Substitutions in an antibody Fv against a Lacticaseibacillus DUF2187 protein

The starting design was an antibody Fv that sat across strands and loops of its target, a DUF2187 domain-containing protein from Lacticaseibacillus, possibly represented here by a single domain. Every structure and every change in binding below was computed, and none was checked experimentally.

Target: MDTQEIALGDKVTVKKNADVPLTFKGTVEKIYVNSALLTIDDFDSEDAVVVDDLKNKTVVNFKHIRKGGKPVTAPKPEEDEKK

Starting design: VH: DVQLQESGPSLVKPSQTLSLTCSVTGDSVSSDNWSWIRKFPGNRLEYMGFVYDEDRGLYNPSLKSRISITRDTSKNQYYLDLNSVTTEDTATYYCANLTKPYWGQGTLVTVSA VL: DIVLTQSPATLSVTPGNSVSLSCRASQSVDDALHWYQQKSHESPRLLIKYATTLLSGIPSRFSGSGSGTDFTLSINSVETEDFGMYFCQQTYNDPLTFGGGTKLEIK

Modelled complex:
Amino acid sequence: MDTQEIALGDKVTVKKNADVPLTFKGTVEKIYVNSALLTIDDFDSEDAVVVDDLKNKTVVNFKHIRKGGKPVTAPKPEEDEKK
Amino acid sequence: DVQLQESGPSLVKPSQTLSLTCSVTGDSVSSDNWSWIRKFPGNRLEYMGFVYDEDRGLYNPSLKSRISITRDTSKNQYYLDLNSVTTEDTATYYCANLTKPYWGQGTLVTVSA
Amino acid sequence: DIVLTQSPATLSVTPGNSVSLSCRASQSVDDALHWYQQKSHESPRLLIKYATTLLSGIPSRFSGSGSGTDFTLSINSVETEDFGMYFCQQTYNDPLTFGGGTKLEIK
């Protein structure tokens, strides 16, 4: 994958860190300014209680999201208004 | 046309909870970013956070556990609750969508004894 | 937090002259730097997103440049309607932060 812009429906990975309480594979449901709402699709069975507490979805900052092993970035606007 | 309108009290006493409503027309509060931003006297702007679920948001750590941002999709509104206010919370409060963008007109809230 | 330092704090200009407003970030924000205008008693108005992209409906006398840590908003031939506050904002990292602003005033 040559582009690293995040898109709706992307299959992504997140590793547990100070801000995210589990490692999981997910799908991008919504894109915000510098974060995305991810469904939690695959996770270690030991994390099932955490996933239930999160209602099977959580917001993750782009810096913690990987697509194809590469970090993602915000979608860039088209070049639409140059004057 | 999309419009955002803040409503709530203009005067709050210290230690009380500041509660504001943003009413949105022309777009759904369940769609993308719906945020609160405040502007202090002296023109300093502070991003407070956004709502992503009926009772869940992502908040500025500087507000710690004092802040709650929630939404009600049936009313197409979202809300700010800021607990334990002090005079330093006196500011103009804006609701905003930061991706389109849209901004409300702002509402001045004064925290005074 | 990423600190955005705007300079000068106040800029006095005669209409018709051109000005440049500076925003410096405490660490790289790549191109995730945006410029707002706010006039008295109005809401902030987004002028430029991602350092250089002018929003629809914004006069072409506004332009943005820079990347990383040093950013500039330029106004070519300032008009009387341009006076007010200008803020930069970064969306690279949480929390989102704003600069302290530059007041553009007549004279």
């Amino acid at each position: 994958m040559d582009t690293q812009e995040i898109a709706l429906g992307d299959k992504v990975t997140v590793k547990k860190n100070a801000d995210v309480p589990l490692t999981f594979k997910g799908t991008v449901e919504k894109i915000y300014v510098n974060s995305a709402l991810l469904t939690i699709d695959d996770f270690d069975s030991e994390d099932a209680v955490v996933v239930d507490d999160l209602k099977n979805k959580t917001v993750v900052n782009f810096k913690h999201i990987r697509k194809g092993g590469k970090p993602v970035t915000a979608p860039k606007p088209e070049e639409d208004e140059k004057k | 046309d999309v419009q955002l309108q803040e409503s709530g009290p203009s005067l709050v006493k210290p230690s009380q909870t500041l509660s504001l409503t943003c009413s949105v027309t022309g777009d759904s509060v369940s769609s993308d970013n719906w945020s609160w931003i405040r502007k202090f006297p002296g023109n300093r702007l502070e991003y407070m956070g956004f709502v992503y679920d009926e009772d869940r948001g992502l908040y500025n750590p500087s507000l710690k556990s004092r802040i709650s941002i929630t939404r009600d999709t049936s009313k197409n509104q979202y809300y700010l609750d800021l607990n334990s206010v002090t005079t330093e919370d006196t500011a103009t409060y804006y609701c905003a969508n930061l991706t389109k963008p849209y901004w409300g007109q702002g509402t001045l809230v004064t925290v005074s004894a | 937090d990423i600190v955005l330092t705007q300079s000068p704090a106040t800029l006095s200009v005669t209409p018709g002259n051109s000005v440049s407003l500076s925003c410096r970030a405490s660490q790289s924000v790549d191109d995730a730097l945006h410029w707002y205008q706010q006039k008295s008693h109005e809401s902030p108005r987004l002028l430029i997103k991602y350092a250089t992209t002018l929003l629809s409906g914004i006069p072409s006398r506004f332009s943005g440049s820079g990347s990383g840590t040093d950013f500039t908003l330029s106004i070519n031939s300032v008009e009387t309607e341009d006076f007010g506050m200008y803020f930069c904002q970064q969306t690279y990292n949480d929390p989102l932060t704003f600069g302290g602003g530059t007041k553009l005033e007549i004279k």

Numbering runs sequentially along each chain, without an antibody scheme. Heavy-chain CDR-H2 lay against target Y32, L37 and V59 and reached the loop at K55, with CDR-H1 beside target K30. Light-chain CDR-L3 met target V33, N34, N61 and K63, while the other light-chain loops contacted target K76 and P77. Each design was compared with the baseline, the best design up to that point.

1. Heavy-chain N to S at position 33, with heavy-chain Y to L at position 52, was predicted to diminish binding. Heavy-chain N33 had only grazed target Y32 and V33, whereas heavy-chain Y52 had rested against target Y32, L37 and V59. The variant could not be placed reliably. Losing the broad ring is a plausible cause, though the substitutions were not separated.

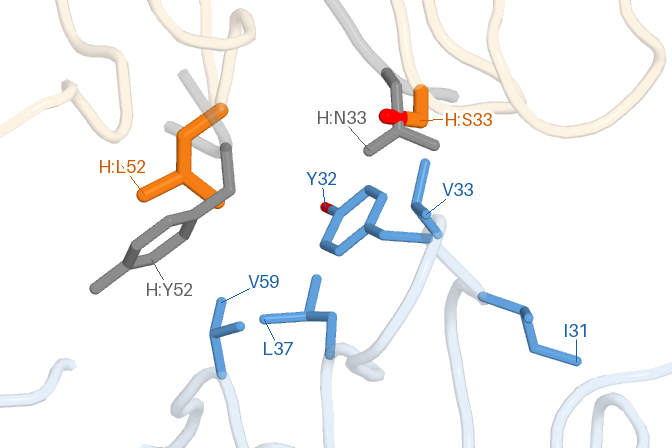
Heavy-chain Y to L at position 52 and N to S at position 33 near target Y32, V33, L37 and V59, with old side chains gray, new ones orange and target residues blue. In every panel, a dashed line is a polar contact in that particular model; the discussion ignores those that don't recur across predictions.

2. With heavy-chain Y to I at position 52 alone, the modelled interface deteriorated. No dependable pose emerged. Isoleucine is hydrophobic, but like leucine it probably could not span the patch of target Y32, L37 and V59 that tyrosine had covered.

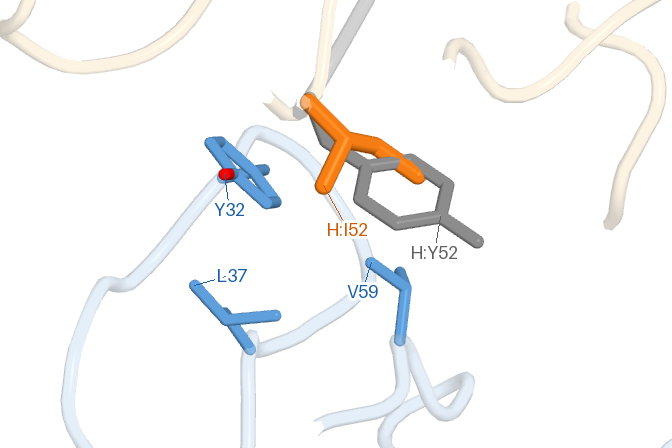
Heavy-chain Y to I at position 52, with target Y32, L37 and V59.

3. Heavy-chain D to E at position 55 and R to Q at position 56 were together predicted to diminish binding sharply. Heavy-chain D55 had formed a salt bridge with target K55. Heavy-chain R56 had lain along that lysine, despite their like charges, and hydrogen-bonded to the backbone of target L54 and K57. The new pose was uncertain, and either altered reach or the missing guanidinium group could have been responsible.

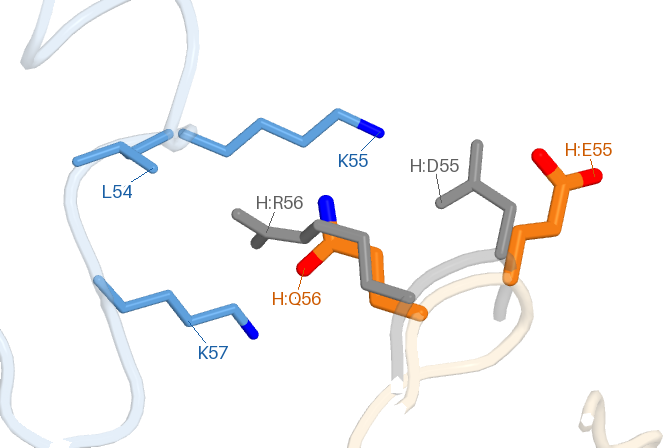
Heavy-chain D to E at position 55 and R to Q at position 56, with target L54, K55 and K57.

4. The modelled interface deteriorated greatly with heavy-chain F to Y at position 50 plus light-chain L to P at position 96. The original residues had made nonpolar contacts with target Y32 and V33, respectively, and the variant had no trustworthy placement. An added hydroxyl might crowd the site and proline might distort CDR-L3, but neither was tested alone.

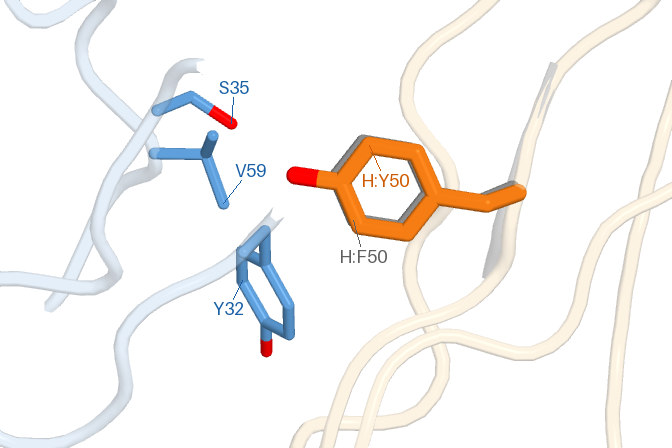
Heavy-chain F to Y at position 50, laid onto the earlier design's pose, with target Y32, S35 and V59.

5. Heavy-chain D to W at position 55 was predicted to diminish binding severely. A bulky, neutral indole cannot replace the salt bridge to target K55, which may explain why no convincing complex was found.

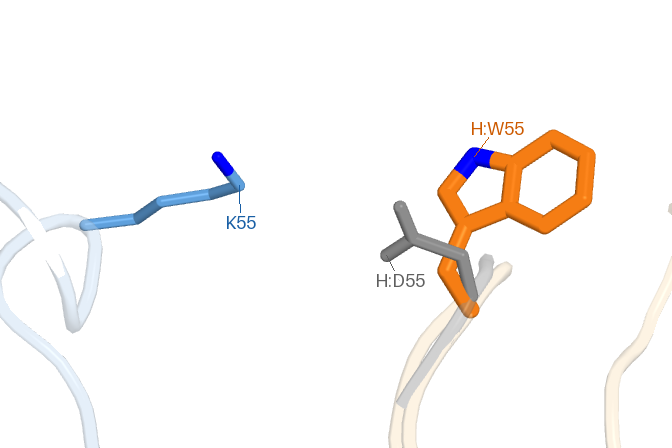
Heavy-chain D to W at position 55, with target K55.

6. Heavy-chain D to N at position 32, paired with light-chain S to R at position 56, left predicted binding about level. The asparagine settled against target Y32, where aspartate had only brushed I31 and Y32. The arginine found no lasting partner, where serine had skimmed target E81. Light-chain D94 gained packing with target N61, but heavy-chain S30 lost its hydrogen bond to target K30. These shifts may have cancelled out, and the baseline stayed.

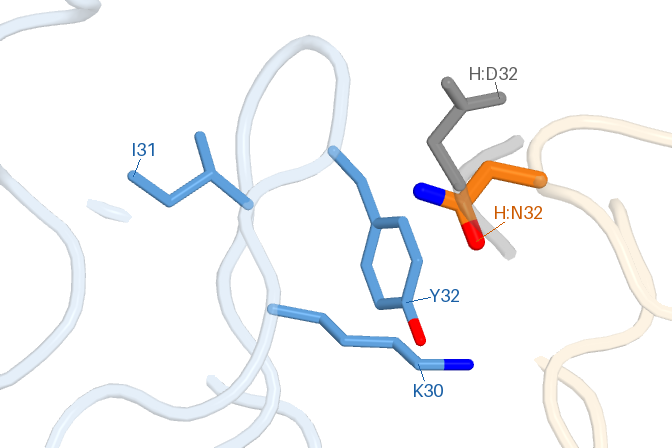
Heavy-chain D to N at position 32, with target K30, I31 and Y32.

7. The modelled interface was essentially no better or worse with heavy-chain N to F at position 33 and light-chain D to Y at position 31. The phenylalanine lay against target K30, I31 and Y32. Target Y32 also gained hydrogen bonds with heavy-chain S35 and Y47 and contact with heavy-chain T99, but lost heavy-chain Y52. Meanwhile, the light-chain tyrosine gave up the salt bridge to target K76 and held nothing in its place. Gains apparently balanced losses, and neither substitution was kept.

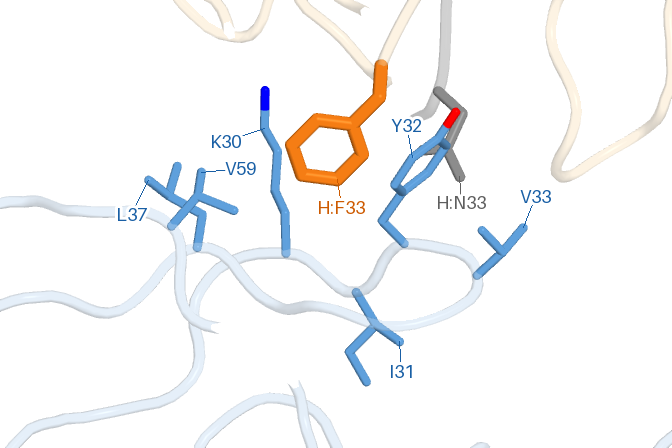
Heavy-chain N to F at position 33, with target K30, I31, Y32, V33, L37 and V59.

8. Light-chain D to I at position 94 was predicted to diminish binding drastically. The aspartate had hydrogen-bonded to target N34 and N61, and the variant's pose was unresolved. Isoleucine offers those amides no polar partner, a likely reason for the loss.

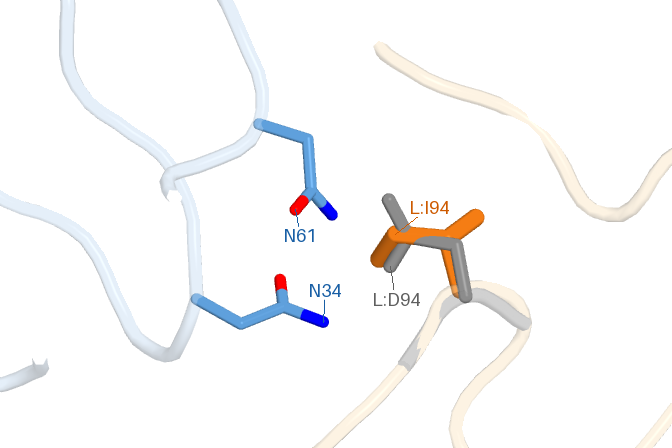
Light-chain D to I at position 94, laid onto the earlier design's pose, with target N34 and N61.

9. Combining heavy-chain S to G at position 30 with light-chain N to L at position 93 made the modelled interface deteriorate. Heavy-chain S30 had bonded to target K30 through its backbone, which glycine retains but makes more flexible. Leucine could not reproduce the hydrogen bond from light-chain N93 to target K63. Without a reliable pose, the cause remained open.

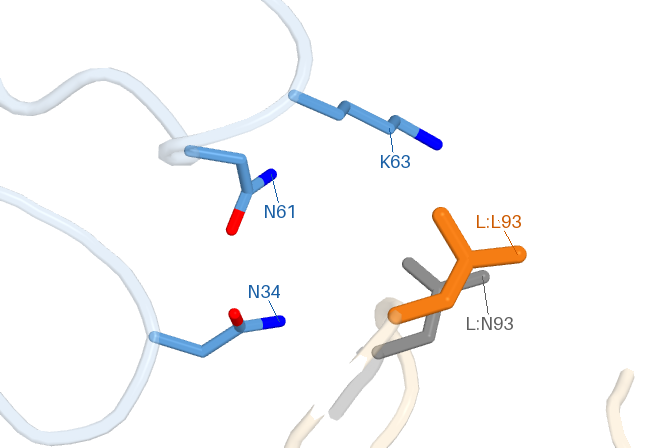
Light-chain N to L at position 93, with target N34, N61 and K63.

10. Heavy-chain N to L at position 33 and light-chain D to G at position 94 were predicted to diminish binding steeply. No credible arrangement resulted. As in design 8, the side chain that bonded to target N34 and N61 was gone. That could suffice as an explanation, so little was learned about the leucine.

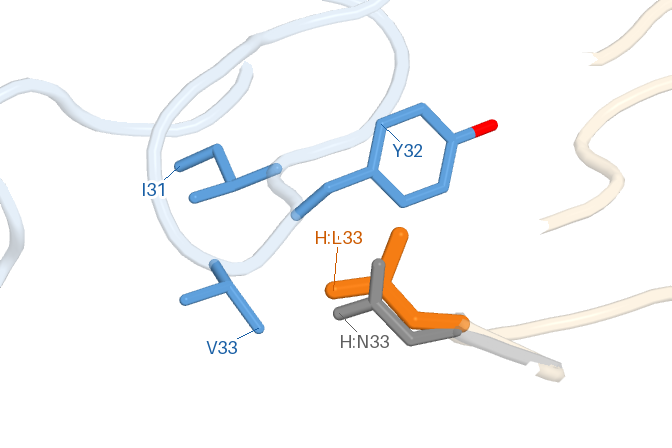
Heavy-chain N to L at position 33, laid onto the earlier design's pose, with target I31, Y32 and V33.

11. With heavy-chain N to Q at position 33, the modelled interface improved greatly. Where asparagine had made only glancing contact, glutamine nestled against target Y32 and V33 and hydrogen-bonded to the V33 backbone. Its extra methylene probably brought the amide within reach. This design became the baseline.

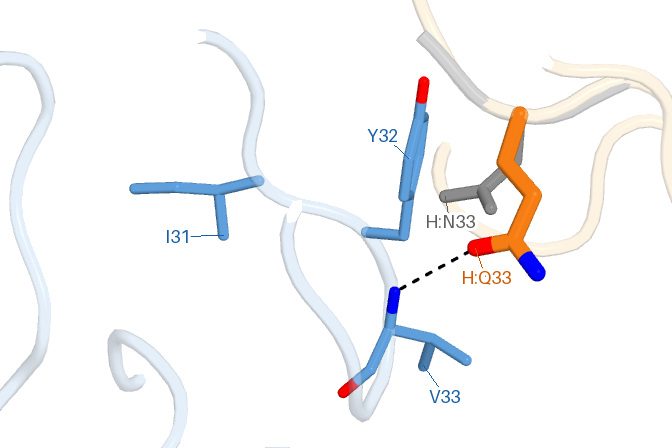
Heavy-chain N to Q at position 33, with target I31, Y32 and V33.

12. On that baseline, heavy-chain F to L at position 50 was predicted to diminish binding substantially. The phenyl ring had leaned on target Y32, and the variant could not be positioned with confidence. A smaller aliphatic group seemed a poor stand-in for a flat ring.

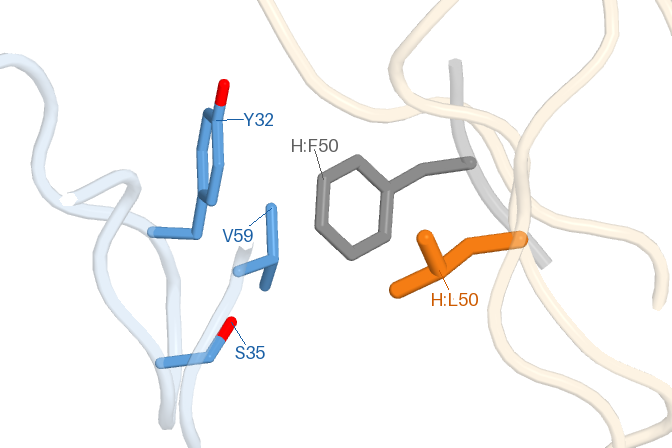
Heavy-chain F to L at position 50, with target Y32, S35 and V59.

13. Light-chain T to S at position 53 and Y to D at position 92 were together predicted to boost binding. Neither residue at position 53 held a persistent target contact. At position 92, a tyrosine that had scarcely reached target N34 gave way to an aspartate that formed a salt bridge with target K63. That charge pairing is the likelier contributor, although it was not isolated. Both substitutions entered the baseline.

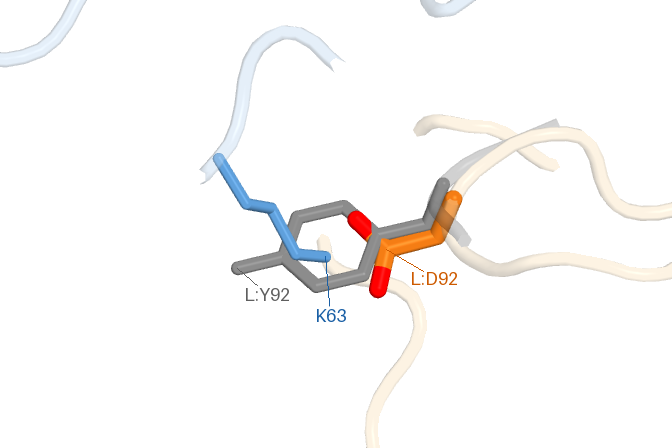
Light-chain Y to D at position 92, with target K63.

14. The modelled interface deteriorated markedly with heavy-chain R to K at position 56. Lysine kept the hydrogen bond to the target L54 backbone but lost the one to K57 and the contact along K55. The neighbouring salt bridge from heavy-chain D55 to target K55 also disappeared. Charge alone was apparently insufficient, perhaps because arginine's wider, forked end can bridge backbone carbonyls.

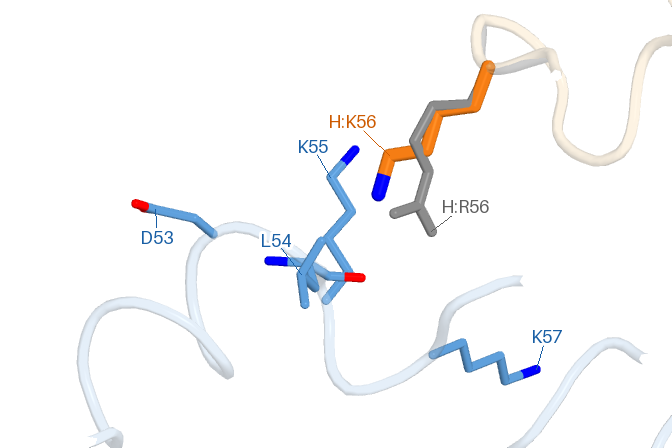
Heavy-chain R to K at position 56, with target D53, L54, K55 and K57.

15. Heavy-chain F to M at position 50 was predicted to diminish binding by a wide margin. Methionine still touched target Y32, so the contacts did not explain the drop. Alongside design 12, it suggested a preference for the rigid phenyl ring.

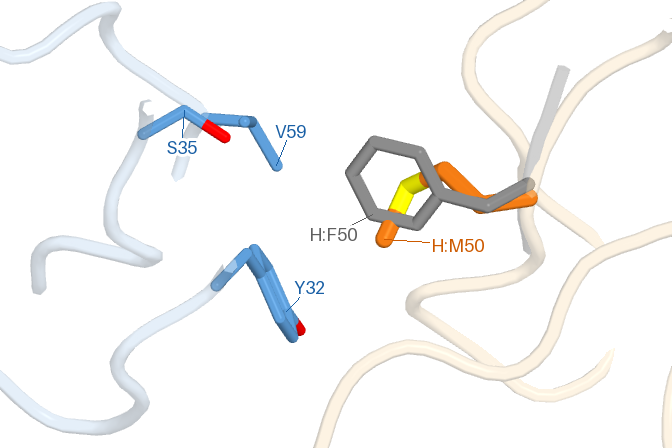
Heavy-chain F to M at position 50, with target Y32, S35 and V59.

Design 13 was the best overall, with a confidently modelled interface and far better predicted binding than the start. It carried heavy-chain Q33 and light-chain S53 and D92.

Final design: VH: DVQLQESGPSLVKPSQTLSLTCSVTGDSVSSDQWSWIRKFPGNRLEYMGFVYDEDRGLYNPSLKSRISITRDTSKNQYYLDLNSVTTEDTATYYCANLTKPYWGQGTLVTVSA VL: DIVLTQSPATLSVTPGNSVSLSCRASQSVDDALHWYQQKSHESPRLLIKYATSLLSGIPSRFSGSGSGTDFTLSINSVETEDFGMYFCQQTDNDPLTFGGGTKLEIK

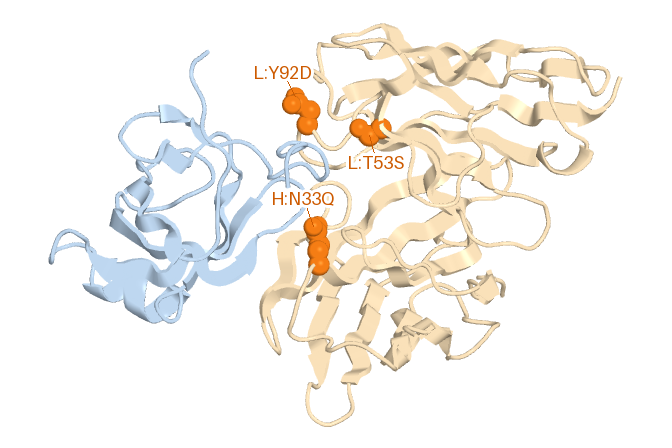
The whole final complex, with the target pale blue, the binder pale orange and side chains that differ from the start as orange spheres.

For this target, the predictions favored surrounding target Y32 with phenylalanine at heavy-chain position 50, tyrosine at 52 and glutamine at 33, the last also reaching the target V33 backbone. The target K55 loop was best served by heavy-chain D55 and R56 together. On the light chain, they favored aspartate at 94 for target N34 and N61, and probably at 92 for target K63. They argued against replacing the aromatic rings with aliphatic side chains, putting nonpolar residues at heavy-chain 55 or light-chain 94, and treating lysine as equivalent to arginine at heavy-chain 56.